The starting design is a 64-residue minibinder that lays three strands and a loop against its target, the addiction module toxin RelE from Euryarchaeota.

Target sequence: MKSNNDSLTFRKVEEFEKELKKFKKKYRTLEDDLVRFEEVLKGLLPNTPPGTHRISRLGHTIKVPIYKATHFHCKCLNKGSRSGFRLIFAFLEDELGIVFIEIYHHNKKDIEDRERIFKYFKEKEFND

Starting binder: YDKYYVYDSDDFIIYLFANDEGIKVFYFPGGSSSRAVRVFRDLEEAIETLPEEVRELVFEFLEQ

Co-folded model of the target and the binder:
Amino acid sequence: MKSNNDSLTFRKVEEFEKELKKFKKKYRTLEDDLVRFEEVLKGLLPNTPPGTHRISRLGHTIKVPIYKATHFHCKCLNKGSRSGFRLIFAFLEDELGIVFIEIYHHNKKDIEDRERIFKYFKEKEFND
Amino acid sequence: YDKYYVYDSDDFIIYLFANDEGIKVFYFPGGSSSRAVRVFRDLEEAIETLPEEVRELVFEFLEQ
């Protein structure tokens, strides 16, 4: 049968692109590592890979699922799925879209930038 | 998925994902230098297509 995931699209917010560019200076495989992660999402969604969980307690104004991936393979680190990188992304189910929001290393911070999530995905409350 | 295994080498990369319903295998024949991917939805398909040395790695994972 057909696969909806063949039409899955991937976008990056501006801050993510800057973070990726900065990390690529030291972690030279990172762009290819991300492309492989995209292929994994295409093959597994709506199921998630191990270590990828929906972020809870973002408040009622965030209506789309936001995920945090903790088992990201970075080939140049030689640590298998335990690179230490964290990826934050939104899954826009209605349009089959993935929006990468943030990449960070857990040694530098523990918690995702929730203000950035609100910047891009906080809905205005209207009566229609 | 509750199991995830990564095999990486200069020549190819394999990701294996498993749950109680089955496994999925992602095969990247060029490793980090290639955007090509083959996705296998079950073990029989993967065994028939993968190079012999890669198949042994898949079997090793499944015996865990």

Binder Y4, V6, D8 and S9, on the first strand, reach target P50, H71, H73, K75, G80 and S81. The second and third strands present I13, Y15, F17, K24, F26 and F28, mostly to the helical stretch of the target from R36 to L44. In the following loop, binder R35 forms a salt bridge with target D32. All structures and shifts in binding described here are computed, and none has been checked by experiment.

## Mutant 1: Y1E+I13V+S34P

Binder Y1, at the N-terminus, touches target L44, N47 and P50, and I13 lies against target R36 and H73. Loop residue S34 has no stable contact. Changed together, they rank higher than the start, and this mutant becomes the parent sequence.

E1 lets go of the target, V13 meets target R36 and K75, and P34 settles against target D32, V35 and R36. Binder R35 gains salt bridges to target E38 and E39, though it also nears the like-charged K42. Proline may stiffen the loop in a useful shape, but the three contributions cannot be separated here.

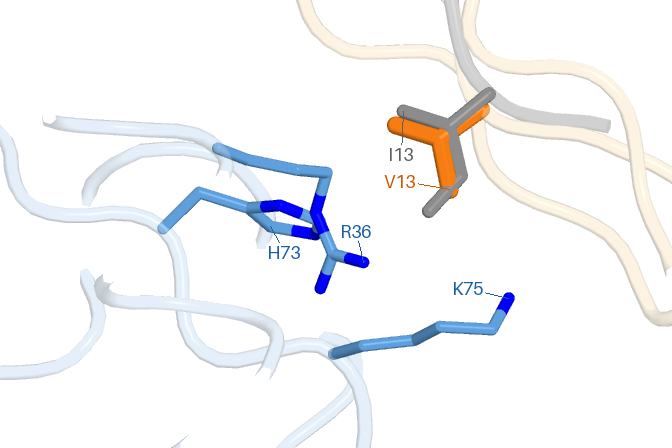
I13V beside target R36, H73 and K75, with the old side chain in gray, the new one in orange and target residues in blue. Throughout, dashed lines are the polar contacts of just the one model drawn; only those that persist from model to model count as bonds in the text.

## Mutant 2: D8E

On the first strand, binder D8 hydrogen-bonds to target H73 and touches K75. Predicted affinity is lower with glutamate, so the parent sequence stays. E8 keeps the hydrogen bond and reaches target N78, while binder V6 loses target S81. Since the charge is unchanged, the extra length probably fits poorly.

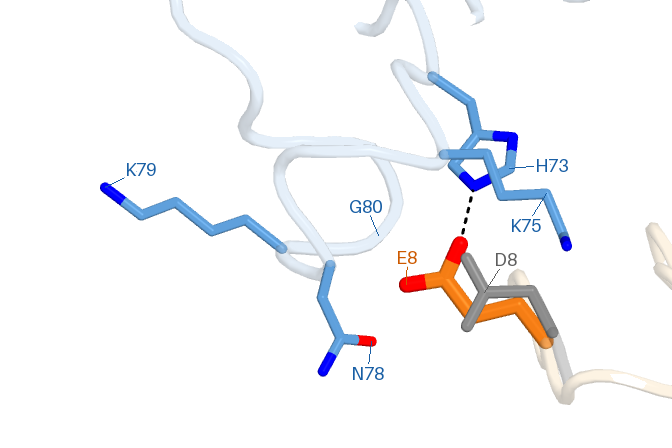
D8E among target H73, K75, N78, K79 and G80.

## Mutant 3: P34Q

Binder P34 rests its ring against D32, V35 and R36 of the target helix. The glutamine mutant ranks far lower and is dropped. Q34 only grazes target D32, and binder R35 loses its salt bridge to target E39. This suggests that proline both supplies a compact nonpolar contact and positions its neighbor.

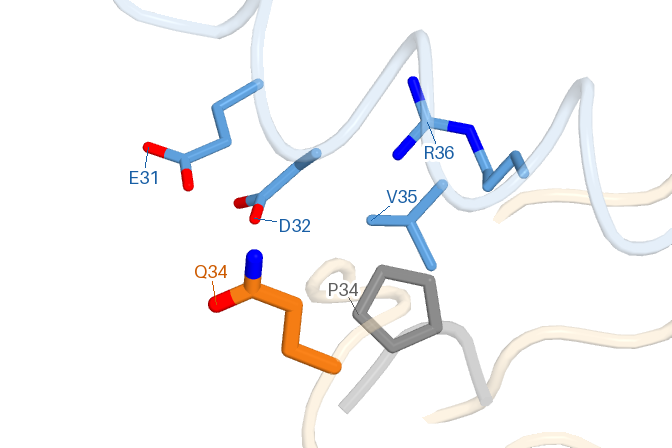
P34Q with target E31, D32, V35 and R36.

## Mutant 4: F17M

Binder F17, on the second strand, covers a hydrophobic patch of target V40, L44 and P50. With methionine the predicted effect is about neutral, and the parent sequence is retained. M17 holds target V40 and P50 but not L44. A flexible nonpolar chain seems able to do much of the ring's job.

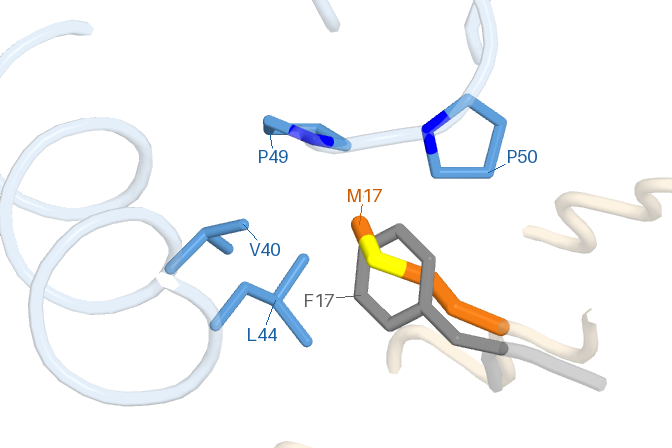
F17M with target V40, L44, P49 and P50.

## Mutant 5: S9D

Binder S9, on the first strand, makes a backbone hydrogen bond to target K75. Aspartate ranks about the same and is not carried forward. The bond persists, plausibly because it depends little on the side chain, and the new negative charge forms no salt bridge with the lysine.

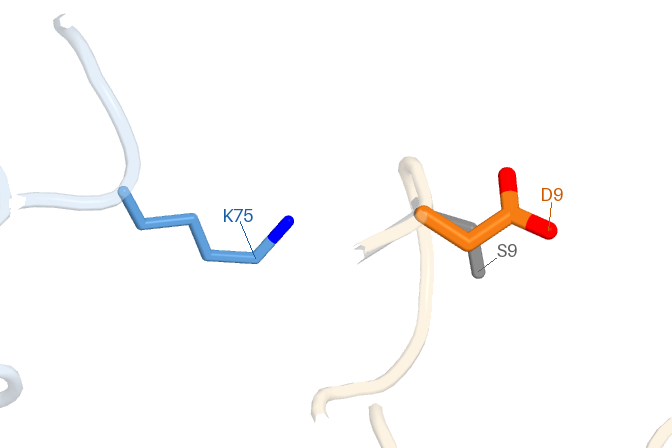
S9D next to target K75.

## Mutant 6: Y15W

From the second strand, binder Y15 contacts target R36, V40 and H73 and hydrogen-bonds to R36 and H73. Tryptophan underperforms in silico by a wide margin, so tyrosine stays. W15 still touches target V40 and H73 but makes neither hydrogen bond, and binder V6 loses target S81. The larger ring, lacking a hydroxyl, is probably a poor match for this partly polar site.

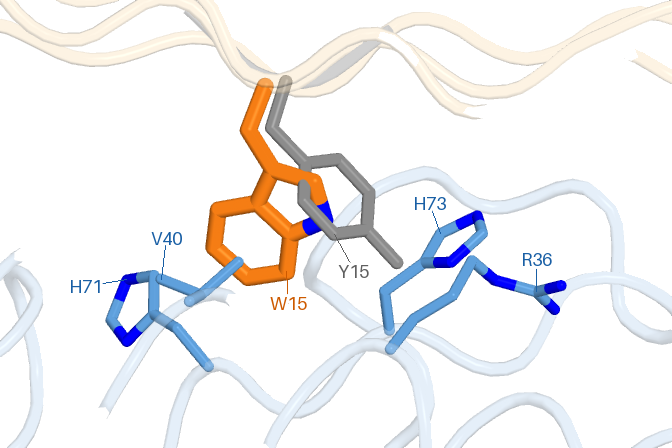
Y15W among target R36, V40, H71 and H73.

## Mutant 7: F17W

This change enlarges the binder ring that lies over target V40, L44 and P50. The predicted effect is negative, and F17 remains. W17 keeps target L44 and P50 but loses V40. Methionine keeps V40 and is tolerated, so reaching that valine may matter more than side-chain area.

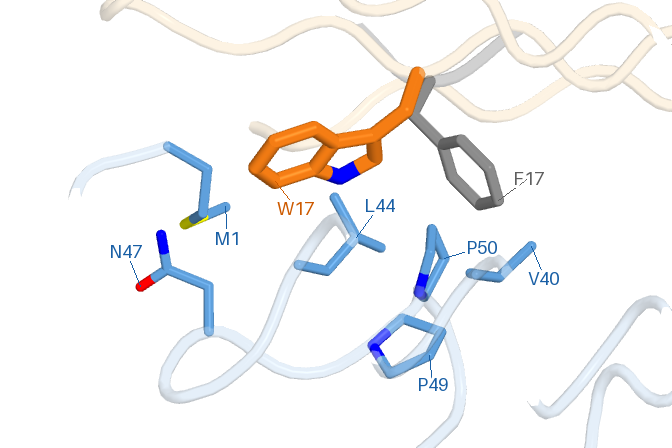
F17W near target V40, L44, N47, P49 and P50.

## Mutant 8: Y4N+V6H+Y15H

Binder Y4 touches target P50, H71 and S81, and its strand neighbor V6 touches target H73, G80 and S81. Binder Y15 spans target R36, V40 and H73. The triple mutant ranks far lower and is set aside.

N4 retains only target P50, and both histidines touch only target H73, without the hydrogen bonds of Y15. Polar replacements appear to thin out the packing across two strands, though no single change can be blamed.

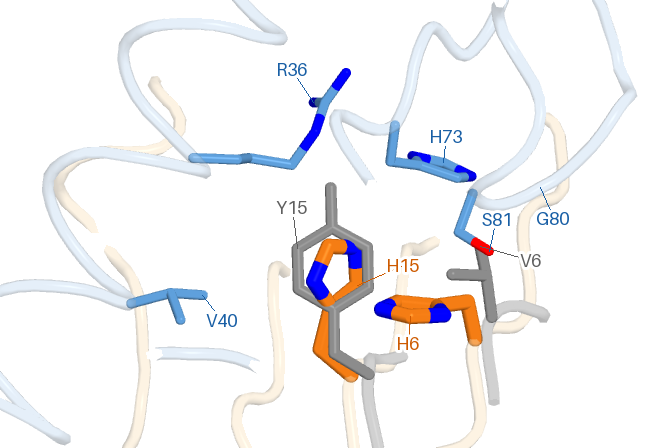
Y15H and V6H with target R36, V40, H73, G80 and S81.

## Mutant 9: F28E

Binder F28, on the third strand, lies along target R36 and E39. Predicted affinity is much lower with glutamate, and the parent sequence stands. The binder can no longer be placed reliably on the target, so there are no new contacts to interpret. Losing the ring and putting an acid near target E39 are both plausible causes.

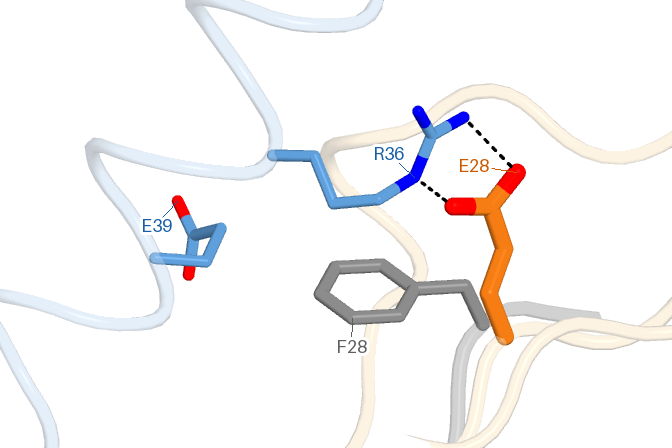
F28E with target R36 and E39.

## Mutant 10: R35V

In the binder loop, R35 touches target V35 and pairs with target E38 and E39, close to K42. The valine mutant ranks lower and is not kept. The new side chain has no lasting contact, and binder P34 loses target R36. The salt bridges apparently outweigh any repulsion from the nearby lysine.

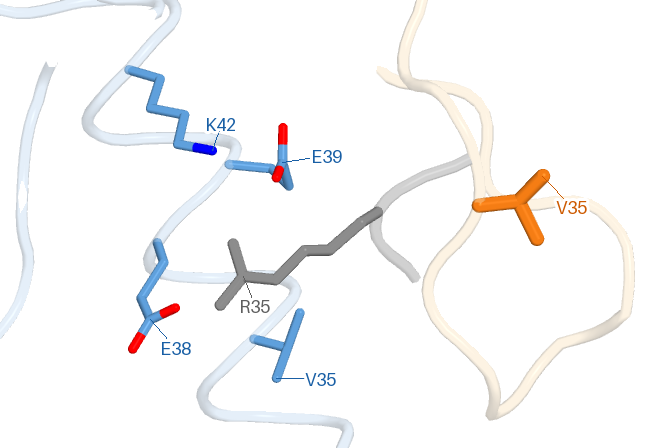
Binder R35V opposite target V35, E38, E39 and K42.

## Mutant 11: F28M

Here methionine replaces the binder ring that rests on target R36 and E39. It underperforms in silico, leaving F28 in place. M28 touches only target R36, and binder Y15 loses its hydrogen bond to that arginine. The penalty is milder than with glutamate, consistent with a site that prefers nonpolar surface, especially a broad, flat ring.

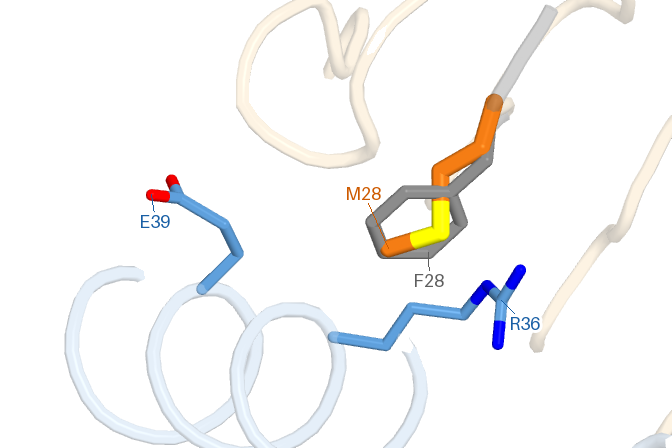
F28M with target R36 and E39.

## Mutant 12: P34Y

Tyrosine replaces the binder's loop proline, which meets target D32, V35 and R36. Predicted affinity is lower, and proline is retained. Y34 finds no stable partner, and binder R35 loses its salt bridges to target E38 and E39. As with glutamine, the loop probably loses the shape that aims the arginine, although the contacts do not explain why tyrosine costs less.

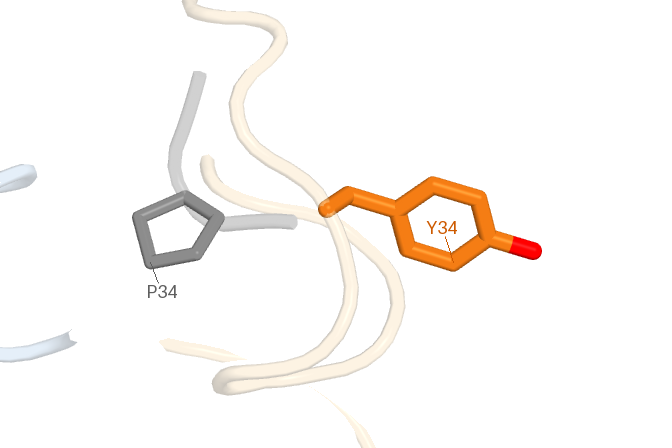
P34Y, with the parent binder overlaid on the mutant's pose.

## Mutant 13: Y4M

Binder Y4, on the first strand, sits among target P50, H71 and S81. Methionine outperforms it in silico and joins the parent sequence. M4 contacts target P50 and S81, and binder V13 picks up target H73, a gain also seen in neutral and lower-ranking mutants. The contacts offer no clear explanation, but a flexible nonpolar chain may fit these target loops more easily.

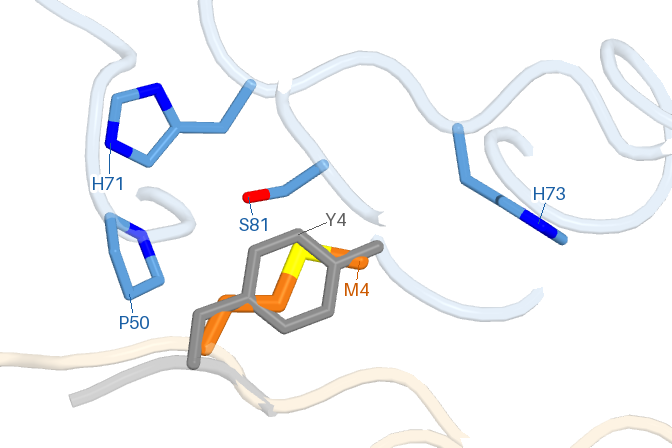
Y4M among target P50, H71, H73 and S81.

## Mutant 14: K24G

From the third strand, binder K24 hydrogen-bonds to the backbone of target G43. Glycine has a negative predicted effect and is not adopted. G24 makes no steady contact. The cost may come from losing the lysine's reach, from glycine loosening the strand, or from both.

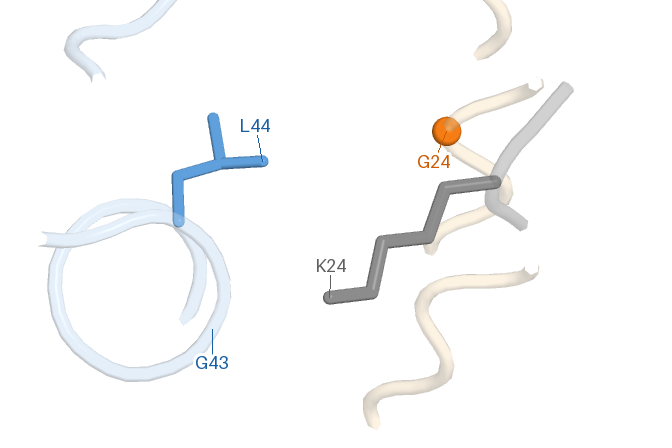
K24G beside target G43 and L44.

## Mutant 15: S9G+Y15Q+P34K

Binder S9 has a backbone hydrogen bond to target K75, Y15 bridges target R36, V40 and H73, and P34 leans on target D32, V35 and R36. The combination ranks far below the parent sequence and is discarded.

G9 keeps the backbone bond, Q15 keeps only a hydrogen bond to target H73, and K34 just brushes target D32. Binder R35 loses target V35 and both salt bridges. A new salt bridge from binder D8 to target K75 and a backbone hydrogen bond from binder G31 to target R36 do not compensate. Earlier single changes point to positions 15 and 34, but this mutant isolates neither.

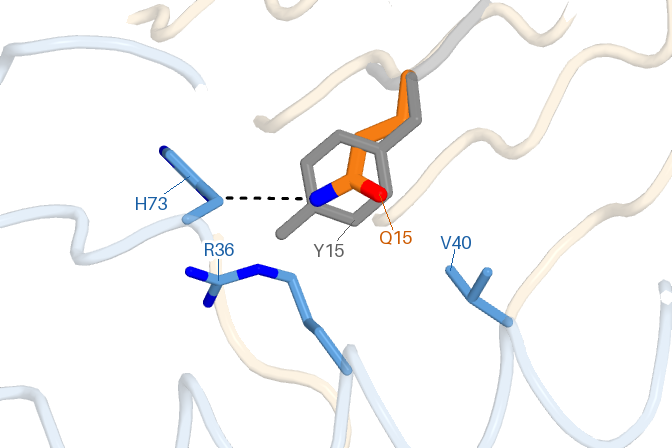
Y15Q with target R36, V40 and H73.

## Mutant 16: D8G

In the current parent sequence, binder D8 touches and hydrogen-bonds to target H73. With glycine, predicted affinity is higher, and the change is kept. G8 makes only faint contact with target H73, K75 and N78. Elsewhere, binder M4 gains target H71, F17 gains target P49 and K24 gains target L44. Binder V13 loses target H73, and Y15 loses target R36, hydrogen bond included.

Removing the side chain may let the sheet settle closer to the hydrophobic patch, which also fits the penalty for the longer glutamate.

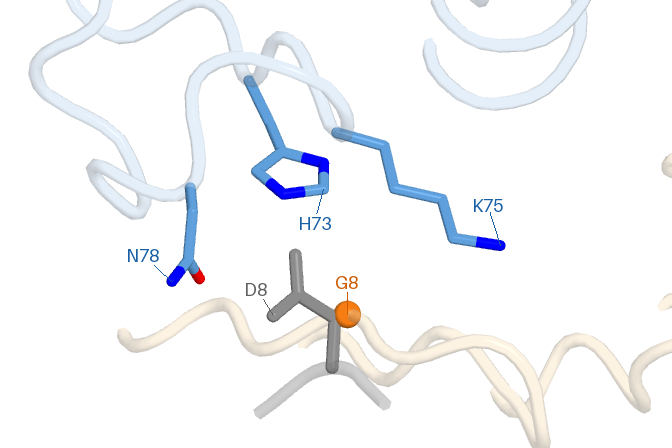
D8G with target H73, K75 and N78.

## The resulting design

The best design overall carries Y1E+Y4M+D8G+I13V+S34P. It ranks far higher than the start, and its interface is predicted with confidence.

Final binder: EDKMYVYGSDDFVIYLFANDEGIKVFYFPGGSSPRAVRVFRDLEEAIETLPEEVRELVFEFLEQ

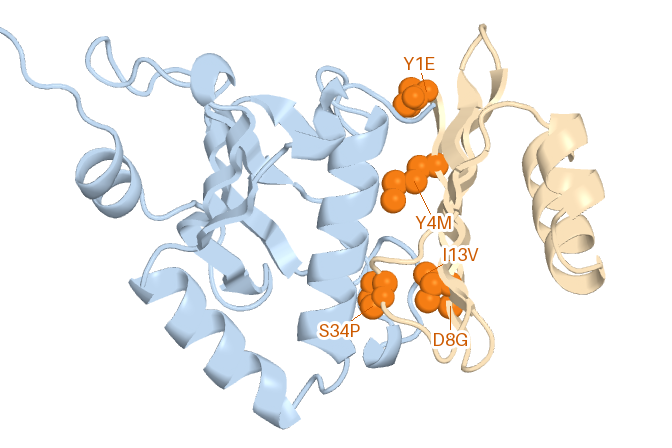
The whole final complex, with the target in pale blue, the binder in pale orange and side chains that differ from the start as orange spheres.

## What the target wants

The predictions favor an aromatic sheet face against the target helix. Binder Y15 covers target V40 and H73, and F28 covers target R36, E39 and V40. Every mutant that replaces Y15 ranks far lower, yet its hydrogen bond to target R36 is absent from the best design, so its shape may count for more than that bond. Binder position 17 accepts phenylalanine or methionine over target V40 and P50. Binder V6 and F26 add nonpolar contacts, though neither is tested alone.

In the binder loop, the predictions favor proline at 34 followed by an arginine that reaches target E38 and E39. On the strands, they prefer methionine to tyrosine at 4, glycine to either acid at 8, and lysine to glycine at 24. Position 9 takes serine or aspartate about equally.

The changes predicted to weaken binding, and so best avoided, are tryptophan at 15 or 17, methionine or especially glutamate at 28, a longer acid at 8, polar replacements at 4, 6 and 15 together, and loss of either member of the proline and arginine pair.